A binder for this site on a DUF2846 domain-containing protein from Rhodospirillales had to cover greasy, proline-rich and aliphatic patches while accommodating the charged and polar groups scattered among them. Burying nonpolar surface is generally favorable, but a charge stripped of water needs a partner.

Target sequence: MRRLLALALLLLVSACYQVDGDVVPLSSSVRVEGVRDGLYRRPDGVEVRVHWNEADKVYDVVAPGSEQGRGGTARAQRVASGLYLVQYMDVTRLALLARMDGSDMVLMAPNKDAEPRLLKAHGLGLKPGPINGLLGSGGMARNFFKDLAASGDFAEGGRMTFVK

Starting binder, a 76-residue minibinder: SEAEEDTAAYFRELLSNLSPEKRRKARDFVRDYLGGDADVDGLDDDDERLLRFLYTIFAFNPAAPEILQEVLDASE

The predicted pose of the binder on its target:
């Protein structure tokens, strides 16, 4: 039971990278077409509330029952038709590609051969860990994700299901 | 496996930069998390940055709590 769940969540982890720099600058942050404000369920069953904050041009991402204003934020910019580069920002800074499938947010992971090729092409290092890190600037990471998006060399790595 | 050893090495480095008090808090949190007793709602407090960080890692990597516990036990 735990081994099967861990395997599924490891696929989700391969869609995300820790990146210290600004991968999505605030000036580039936009509302994502198809994302509804509301409650989303992660593959591990944890639910998060997502709300577009127009004044700050970010998504508020908070745990259910949290007081207003607690939790992290997410910035998103369009990098291809229907494909968004997202940076989640809390005590960790995670970057990932996402697309919408109906009301669900699908996280896209680089295919096995694409990751090392694109890391090399953009001069990025990889720090292995429980969530892998990209070693380089936010701009280098952004270009990595833009080329990943343009290449199409990725697959569904995880999904956040809209609840209500 | 290689992924598990990468995670263990990450945690050894993380713990090596923590004070004894923070290592004790991490040990208590991972023990409580694995026992189903961790107070995850209290992690929204800014004073608990380390524990919020660990909780985020645990949410994205379900093998991480047991690996962290093993690393902490080995450092005893």
């Amino acid at each position: 039971m735990r081994r099967l769940l861990a395997l599924a969540l490891l696929l989700l982890v391969s869609a995300c990278y820790q990146v210290d720099g600004d991968v999505v600058p605030l000036s580039s942050s936009v509302r994502v077409e198809g994302v509804r404000d509301g409650l989303y369920r992660r593959p591990d069953g944890v639910e998060v509330r997502v709300h577009w904050n127009e004044a700050d041009k970010v998504y508020d991402v908070v745990a259910p029952g949290s007081e207003q204003g607690r939790g992290g934020t997410a910035r998103a910019q369009r990098v291809a038709s229907g494909l968004y580069l997202v940076q989640y920002m809390d005590v960790t800074r995670l970057a990932l590609l996402a697309r919408m499938d109906g009301s669900d947010m699908v996280l896209m992971a680089p295919n096995k051969d694409a990751e090392p090729r694109l890391l090399k092409a953009h001069g990025l290092g990889l720090k292995p860990g429980p969530i892998n890190g990209l070693l380089g600037s936010g701009g280098m990471a952004r270009n990595f994700f833009k080329d990943l998006a343009a290449s199409g060399d990725f697959a569904e790595g995880g999904r956040m299901t809209f609840v209500k | 496996s290689e992924a598990e050893e990468d995670t263990a090495a990450y945690f050894r480095e993380l713990l090596s930069n923590l004070s004894p008090e923070k290592r004790r808090k991490a040990r208590d949190f991972v023990r409580d998390y694995l026992g189903g007793d961790a107070d995850v709602d209290g992690l929204d407090d800014d004073d608990e940055r380390l524990l919020r960080f660990l909780y985020t890692i645990f949410a994205f990597n379900p093998a991480a709590p047991e690996i962290l516990q093993e690393v902490l036990d080995a450092s005893e």

All structures and binding changes described here were predictions of a computational model, not observations. Each round altered the template, meaning the best design up to that point. Residue numbers refer to the binder unless labelled as the target's.

At the start, helix 1 lay along target K127 to P130. Helix 3 met the target's D90 to T92 loop and, through F60, a nonpolar patch formed by target L12, L94 and I131.

Round 1 made T7K+R52K, and computed binding went down sharply. T7 in helix 1 had rested on target P130, while R52 in helix 3 had formed a salt bridge with target D90 and leaned on target V91. The variant could not be placed reliably. Lysine kept the charge at 52 but lacked arginine's broad hydrogen-bonding group, and at 7 it put a charge beside a nonpolar ring. Either could have been responsible.

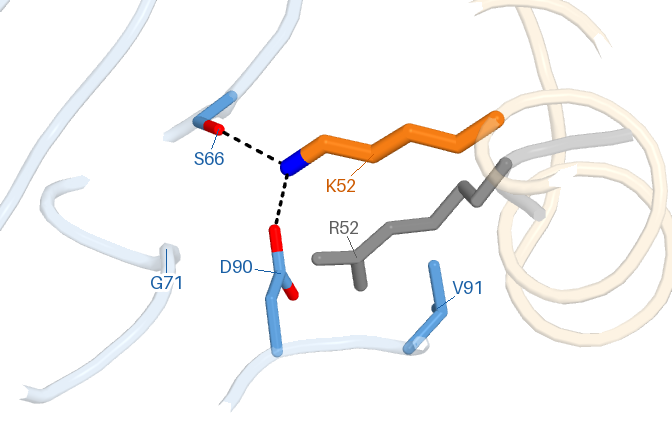
R52K near target G71, D90 and V91, with the old side chain gray, the new one orange and target residues blue. These views use one predicted model apiece and draw its polar contacts as dashes; the text counts only contacts that most of the models share.

With T7K+I57V, the round 2 design was predicted to bind much more weakly, and its position was uncertain. T7 and helix 3's I57 had both touched target P130. The recurrence of T7K cast suspicion on that lysine, although the shorter valine might also have left the proline less well covered.

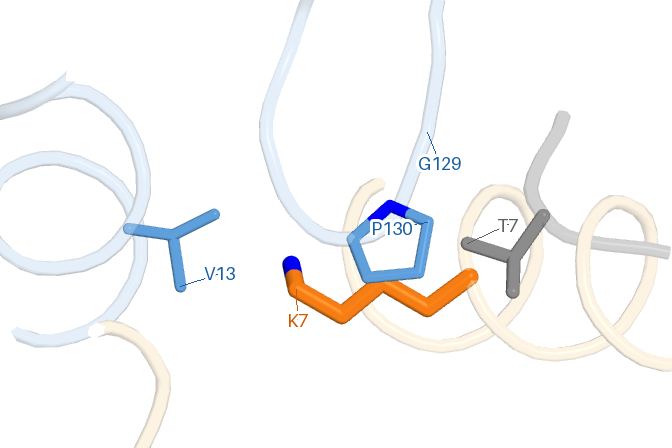
T7K near target V13, G129 and P130.

E13Y, in round 3, was inferior by the score. E13 in helix 1 had been paired with target K127, a salt bridge that neutral tyrosine could not reproduce. Losing it was a plausible cause, though no dependable complex emerged to confirm this.

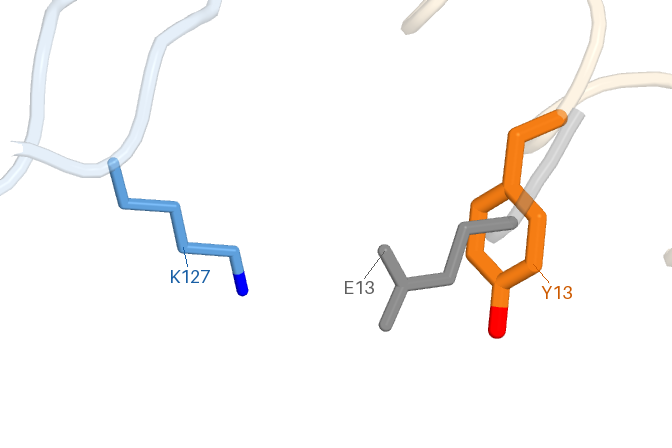
E13Y beside target K127.

Round 4 combined R49I+A59F+E66L, and computed binding fell steeply. In helix 3, R49 had lain against target V91 and A59 had only grazed target L9, R42 and D44. E66 in helix 4 had no lasting partner. All three substitutions added hydrophobic character, but the binding mode became unclear and none could be singled out.

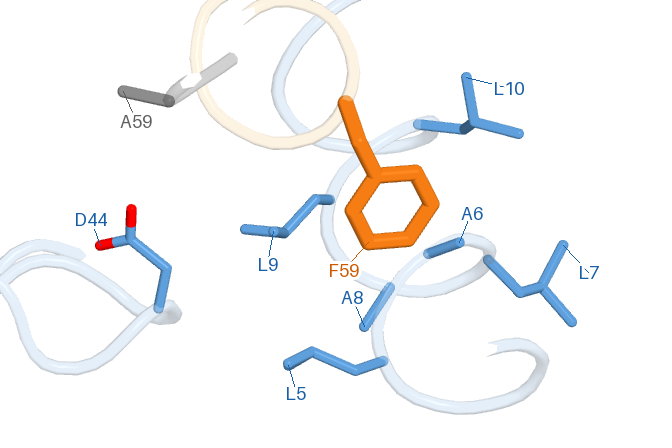
A59F overlaid on the template's pose, near target L5 to L10 and D44.

D44Q in round 5 gave a design predicted to bind far more weakly, with no well-defined placement. The binder's D44, a loop residue, had merely brushed target R70, which hardly explained so large a change. The aspartate may have offered longer-range attraction or helped shape the loop before helix 3.

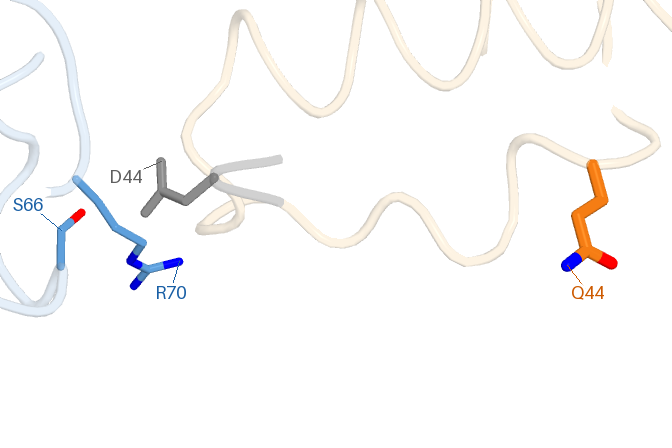
D44Q overlaid on the template's pose, near target S66 and R70.

Round 6 introduced E4A+R52I+A59L and was markedly inferior by the score. E4 in helix 1 had no persistent contact and A59 only marginal ones, whereas isoleucine at 52 could not maintain the salt bridge to target D90. That made R52I the likeliest cause, though the variant yielded no trustworthy complex.

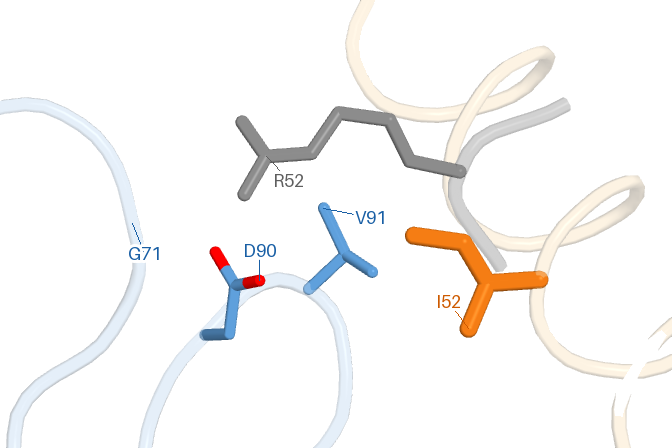
R52I overlaid on the template's pose, near target G71, D90 and V91.

Round 7 tested A59L alone, and computed binding went up. Where alanine had scarcely reached the target, L59 hydrogen-bonded through its backbone to target R42. Loop residue D41 also gained hydrogen bonds to target S66 and the backbone of target E67, while F60 left target L12 and P62 left target A6. A leucine side chain cannot hydrogen-bond, so it probably acted by changing how the helix sat. This design became the template, and it suggested that round 6 had suffered from its other substitutions.

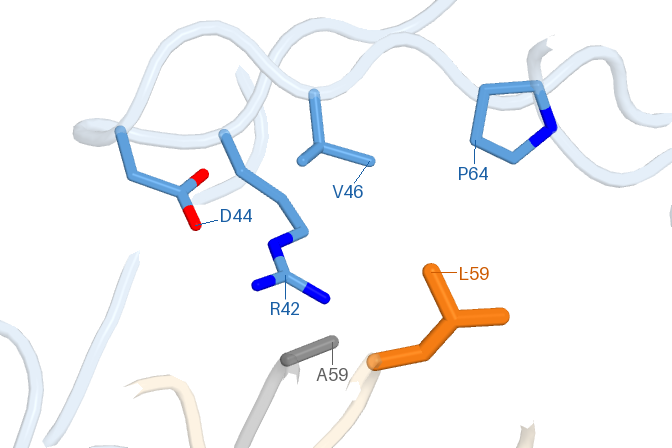
A59L near target R42, D44, V46 and P64.

The round 8 pair, Y10W+F53L, was predicted to bind more tightly. W10 in helix 1 covered target G129 and P130 as tyrosine had, and L53 in helix 3 kept phenylalanine's contact with target T92. Nearby, T56 reached target Y88, L59 reached target V48, and the F58 backbone bonded to target R42. D41 lost its bond to target E67, and I57 lost touch with target I131. A broader ring over the proline or a closer seating of helix 3 could have helped. Both substitutions were carried forward, their effects unseparated.

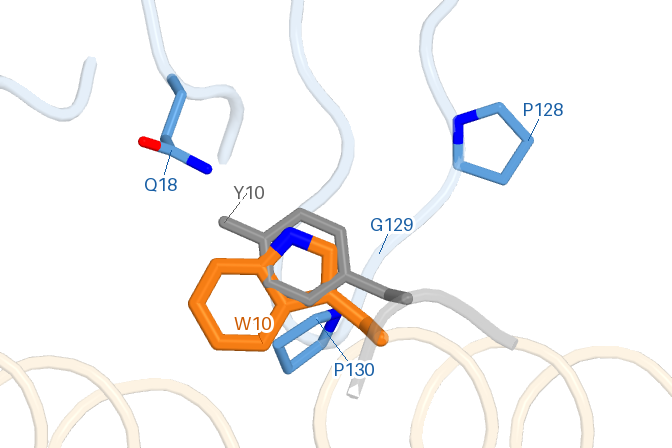
Y10W near target P128, G129 and P130.

L53I+F60S followed in round 9, and computed binding dropped heavily, leaving no credible pose. F60 had nestled among target C16, Y88, L94 and I131, a largely nonpolar patch that a small, polar serine would cover poorly. Isoleucine's branching close to the backbone could also have disturbed the fit of position 53 against target T92.

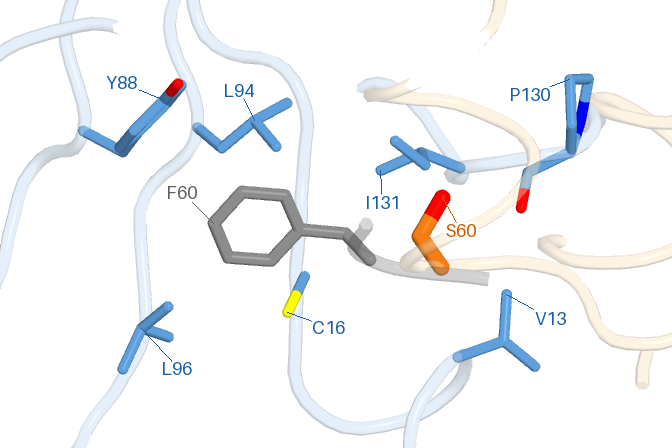
F60S overlaid on the template's pose, near target C16, Y88, L94 and I131.

In round 10, D41T+Y55F+F58Y proved far inferior by the score. D41 had hydrogen-bonded to target S66 and touched target Q68. In helix 3, Y55 had lain against target A63 and R70, and the F58 backbone had engaged target R42. The variant lost a charge, dropped one ring hydroxyl and added another, but without a reliable structure the cause stayed unresolved.

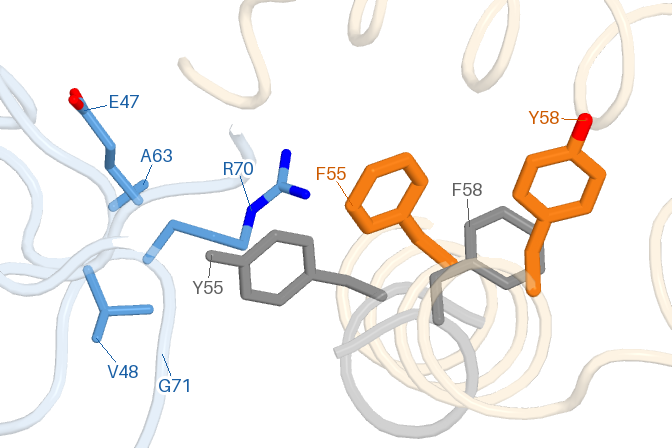
Y55F and F58Y overlaid on the template's pose, near target V48, A63 and R70.

D41E, in round 11, left computed binding essentially unchanged, and the template stayed. The longer glutamate gave up aspartate's contacts with target S66 and Q68 and only skimmed target R70. The hydrogen bond to the serine therefore seemed dispensable, at least while the negative charge remained.

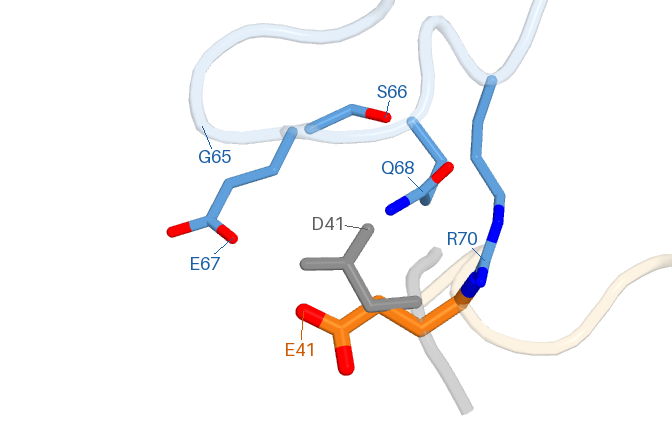
D41E near target S66, Q68 and R70.

Round 12 brought D6W+N61R, predicted to bind much more weakly. D6 in helix 1 had touched target P128. N61, just past helix 3, had met target V13 and hydrogen-bonded to the backbone of target P130. Both replacements were far bulkier and may have crowded this loop, though the model could not settle on a complex.

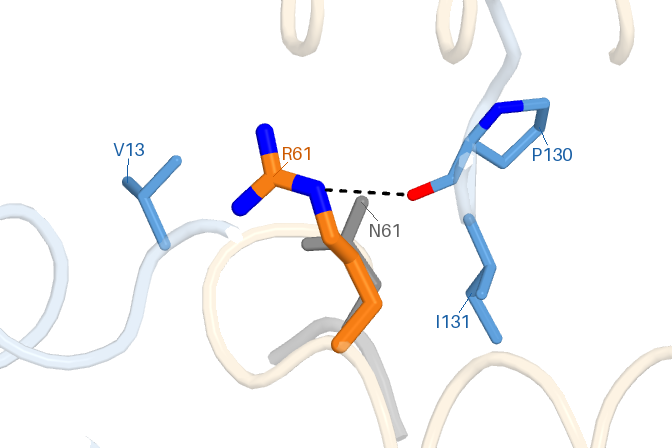
N61R near target V13, P130 and I131.

For T7V+D41S, in round 13, computed binding went down. Valine kept threonine's contact with target P130, but S41 made only glancing contact with target S66 and Q68, and T56 lost its packing on target Y88 and T92. Set beside D41E, this hinted that the charge at 41 was useful, although an effect of T7V could not be excluded.

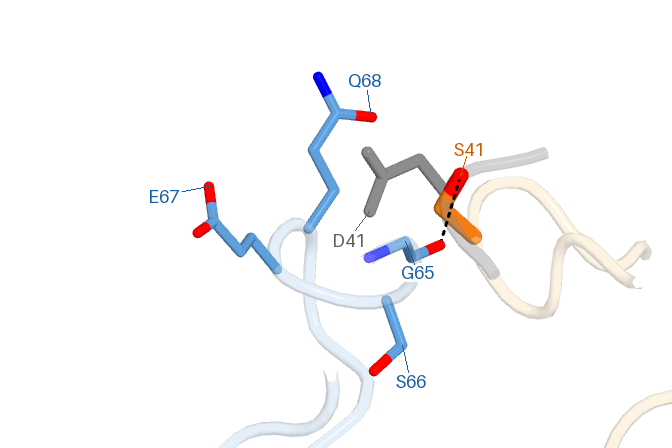
D41S near target G65 to Q68.

L43E made the round 14 design greatly inferior by the score. Loop residue L43 had rested against target R70. A glutamate might have been expected to pair with that arginine, yet no convincing pose resulted. Leucine perhaps suited the arginine's aliphatic stem or anchored the binder's own loop.

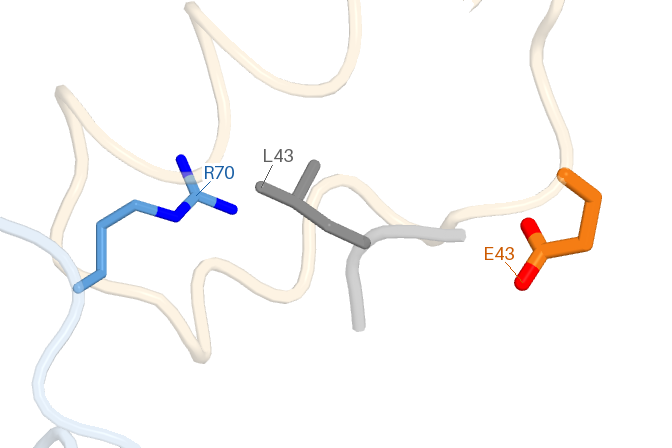
L43E overlaid on the template's pose, beside target R70.

Round 15 tried D39E, which was level with the template by the score and was not kept. Neither acid at this loop position held a contact with the target, consistent with an extra methylene making little difference.

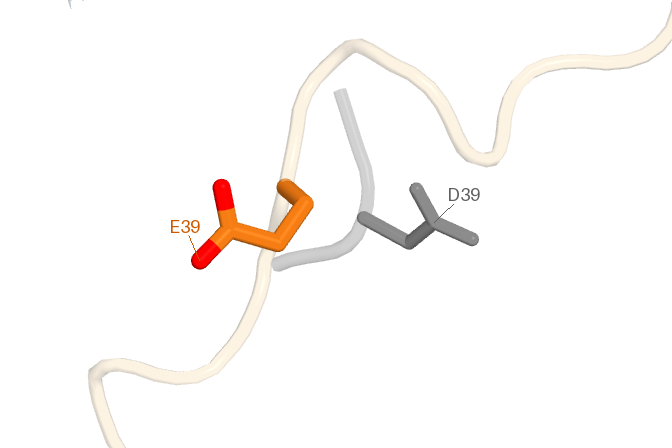
D39E, with no target residue close enough to draw.

F60L in round 16 was predicted to bind about as tightly as the template, which was retained. Leucine still touched target I131 but no longer met target C16, Y88 or L94. T56 lost its packing and F58 its backbone bond, while E13 paired with target K127 and Y55 bonded to the backbone of target P64. These gains may have offset the losses, so an aromatic ring did not appear essential at 60.

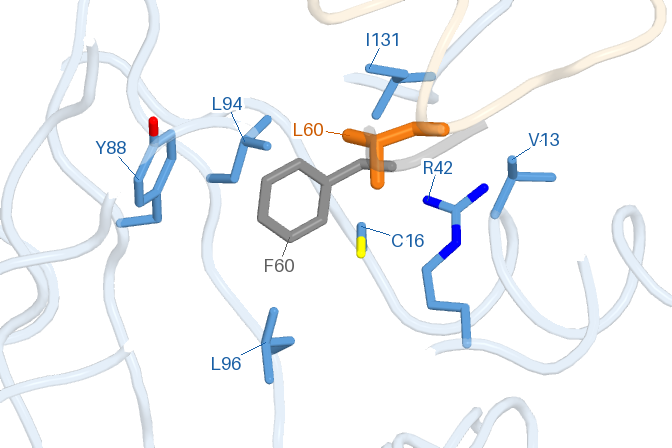
F60L near target C16, Y88, L94 and I131.

With R52Q in round 17, computed binding went down a long way. Glutamine still touched target V91 but lost the salt bridge to target D90 and the contact with target R70. The binder shifted, with L53 leaving target T92 and T56 leaving target Y88. This lone substitution supported the idea that the arginine held helix 3 in register.

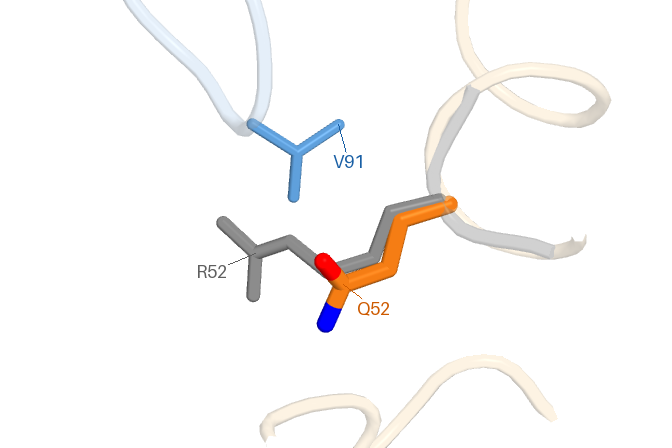
R52Q beside target V91, with the old binder overlaid on the new pose.

Round 18 made V30T+D39S+D45P, which was superior by the score and became the template. The positions lay in helix 2, the following loop and the start of helix 3, and none engaged the target steadily before or after. Elsewhere, F11 reached target P130 and D41 regained its bond to the backbone of target E67. The effect was presumably indirect. Proline often suits a helix's first turn, but no substitution was tested alone.

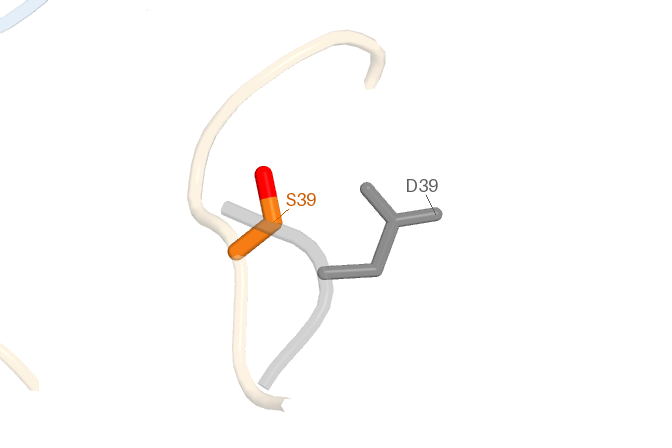
D39S, with no target residue close enough to draw.

W10I, in round 19, was predicted to bind far more weakly and could not be positioned with confidence. Tryptophan, like tyrosine before it, had offered a flat face to target G129 and P130. The smaller, branched isoleucine probably could not cover that stretch in the same way.

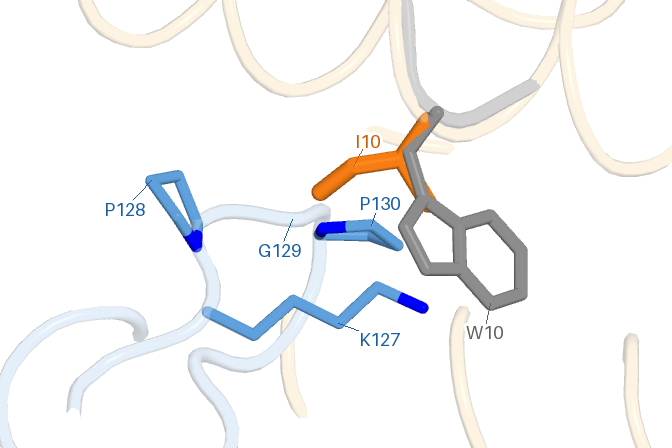
W10I overlaid on the template's pose, near target K127 to P130.

The best design overall was that of round 18, carrying Y10W+V30T+D39S+D45P+F53L+A59L. It was predicted to bind much more tightly than the starting binder, with a confidently modelled interface.

Final sequence: SEAEEDTAAWFRELLSNLSPEKRRKARDFTRDYLGGDASVDGLDPDDERLLRLLYTIFLFNPAAPEILQEVLDASE

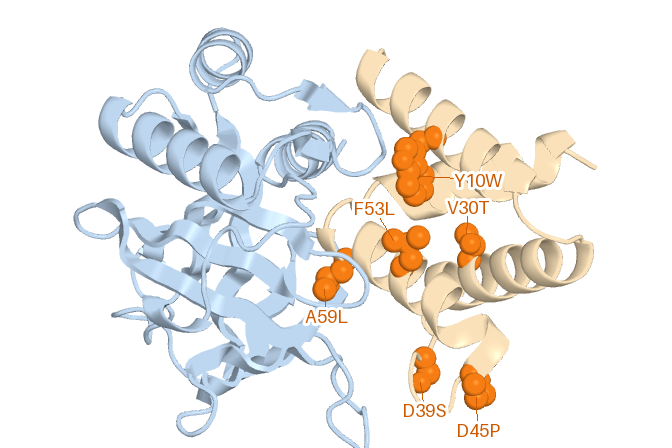
The final complex, with the target pale blue, the binder pale orange and side chains that differ from the start as orange spheres.

For this target, the predictions favored arginine at 52 to pair with target D90, and an aromatic ring at 10 over target G129 and P130. T7, F11 and I57 also gathered around that proline, while N61 bonded to its backbone. Along helix 3, the favored arrangement had leucine at 53 against target T92, Y55 against target A63, T56 between target Y88 and D90, and leucine at 59, whose backbone joined that of F58 in engaging target R42. Position 60 accepted phenylalanine or leucine, and position 41 either acid.

The single substitutions that lowered computed binding argued against removing the charge at 13, 44 or 52, putting an acid at 43, or trading the ring at 10 for isoleucine. Lysine at 7, serine at 60 and bulky residues at 6 and 61 also looked unfavorable, though these were only tested alongside other substitutions.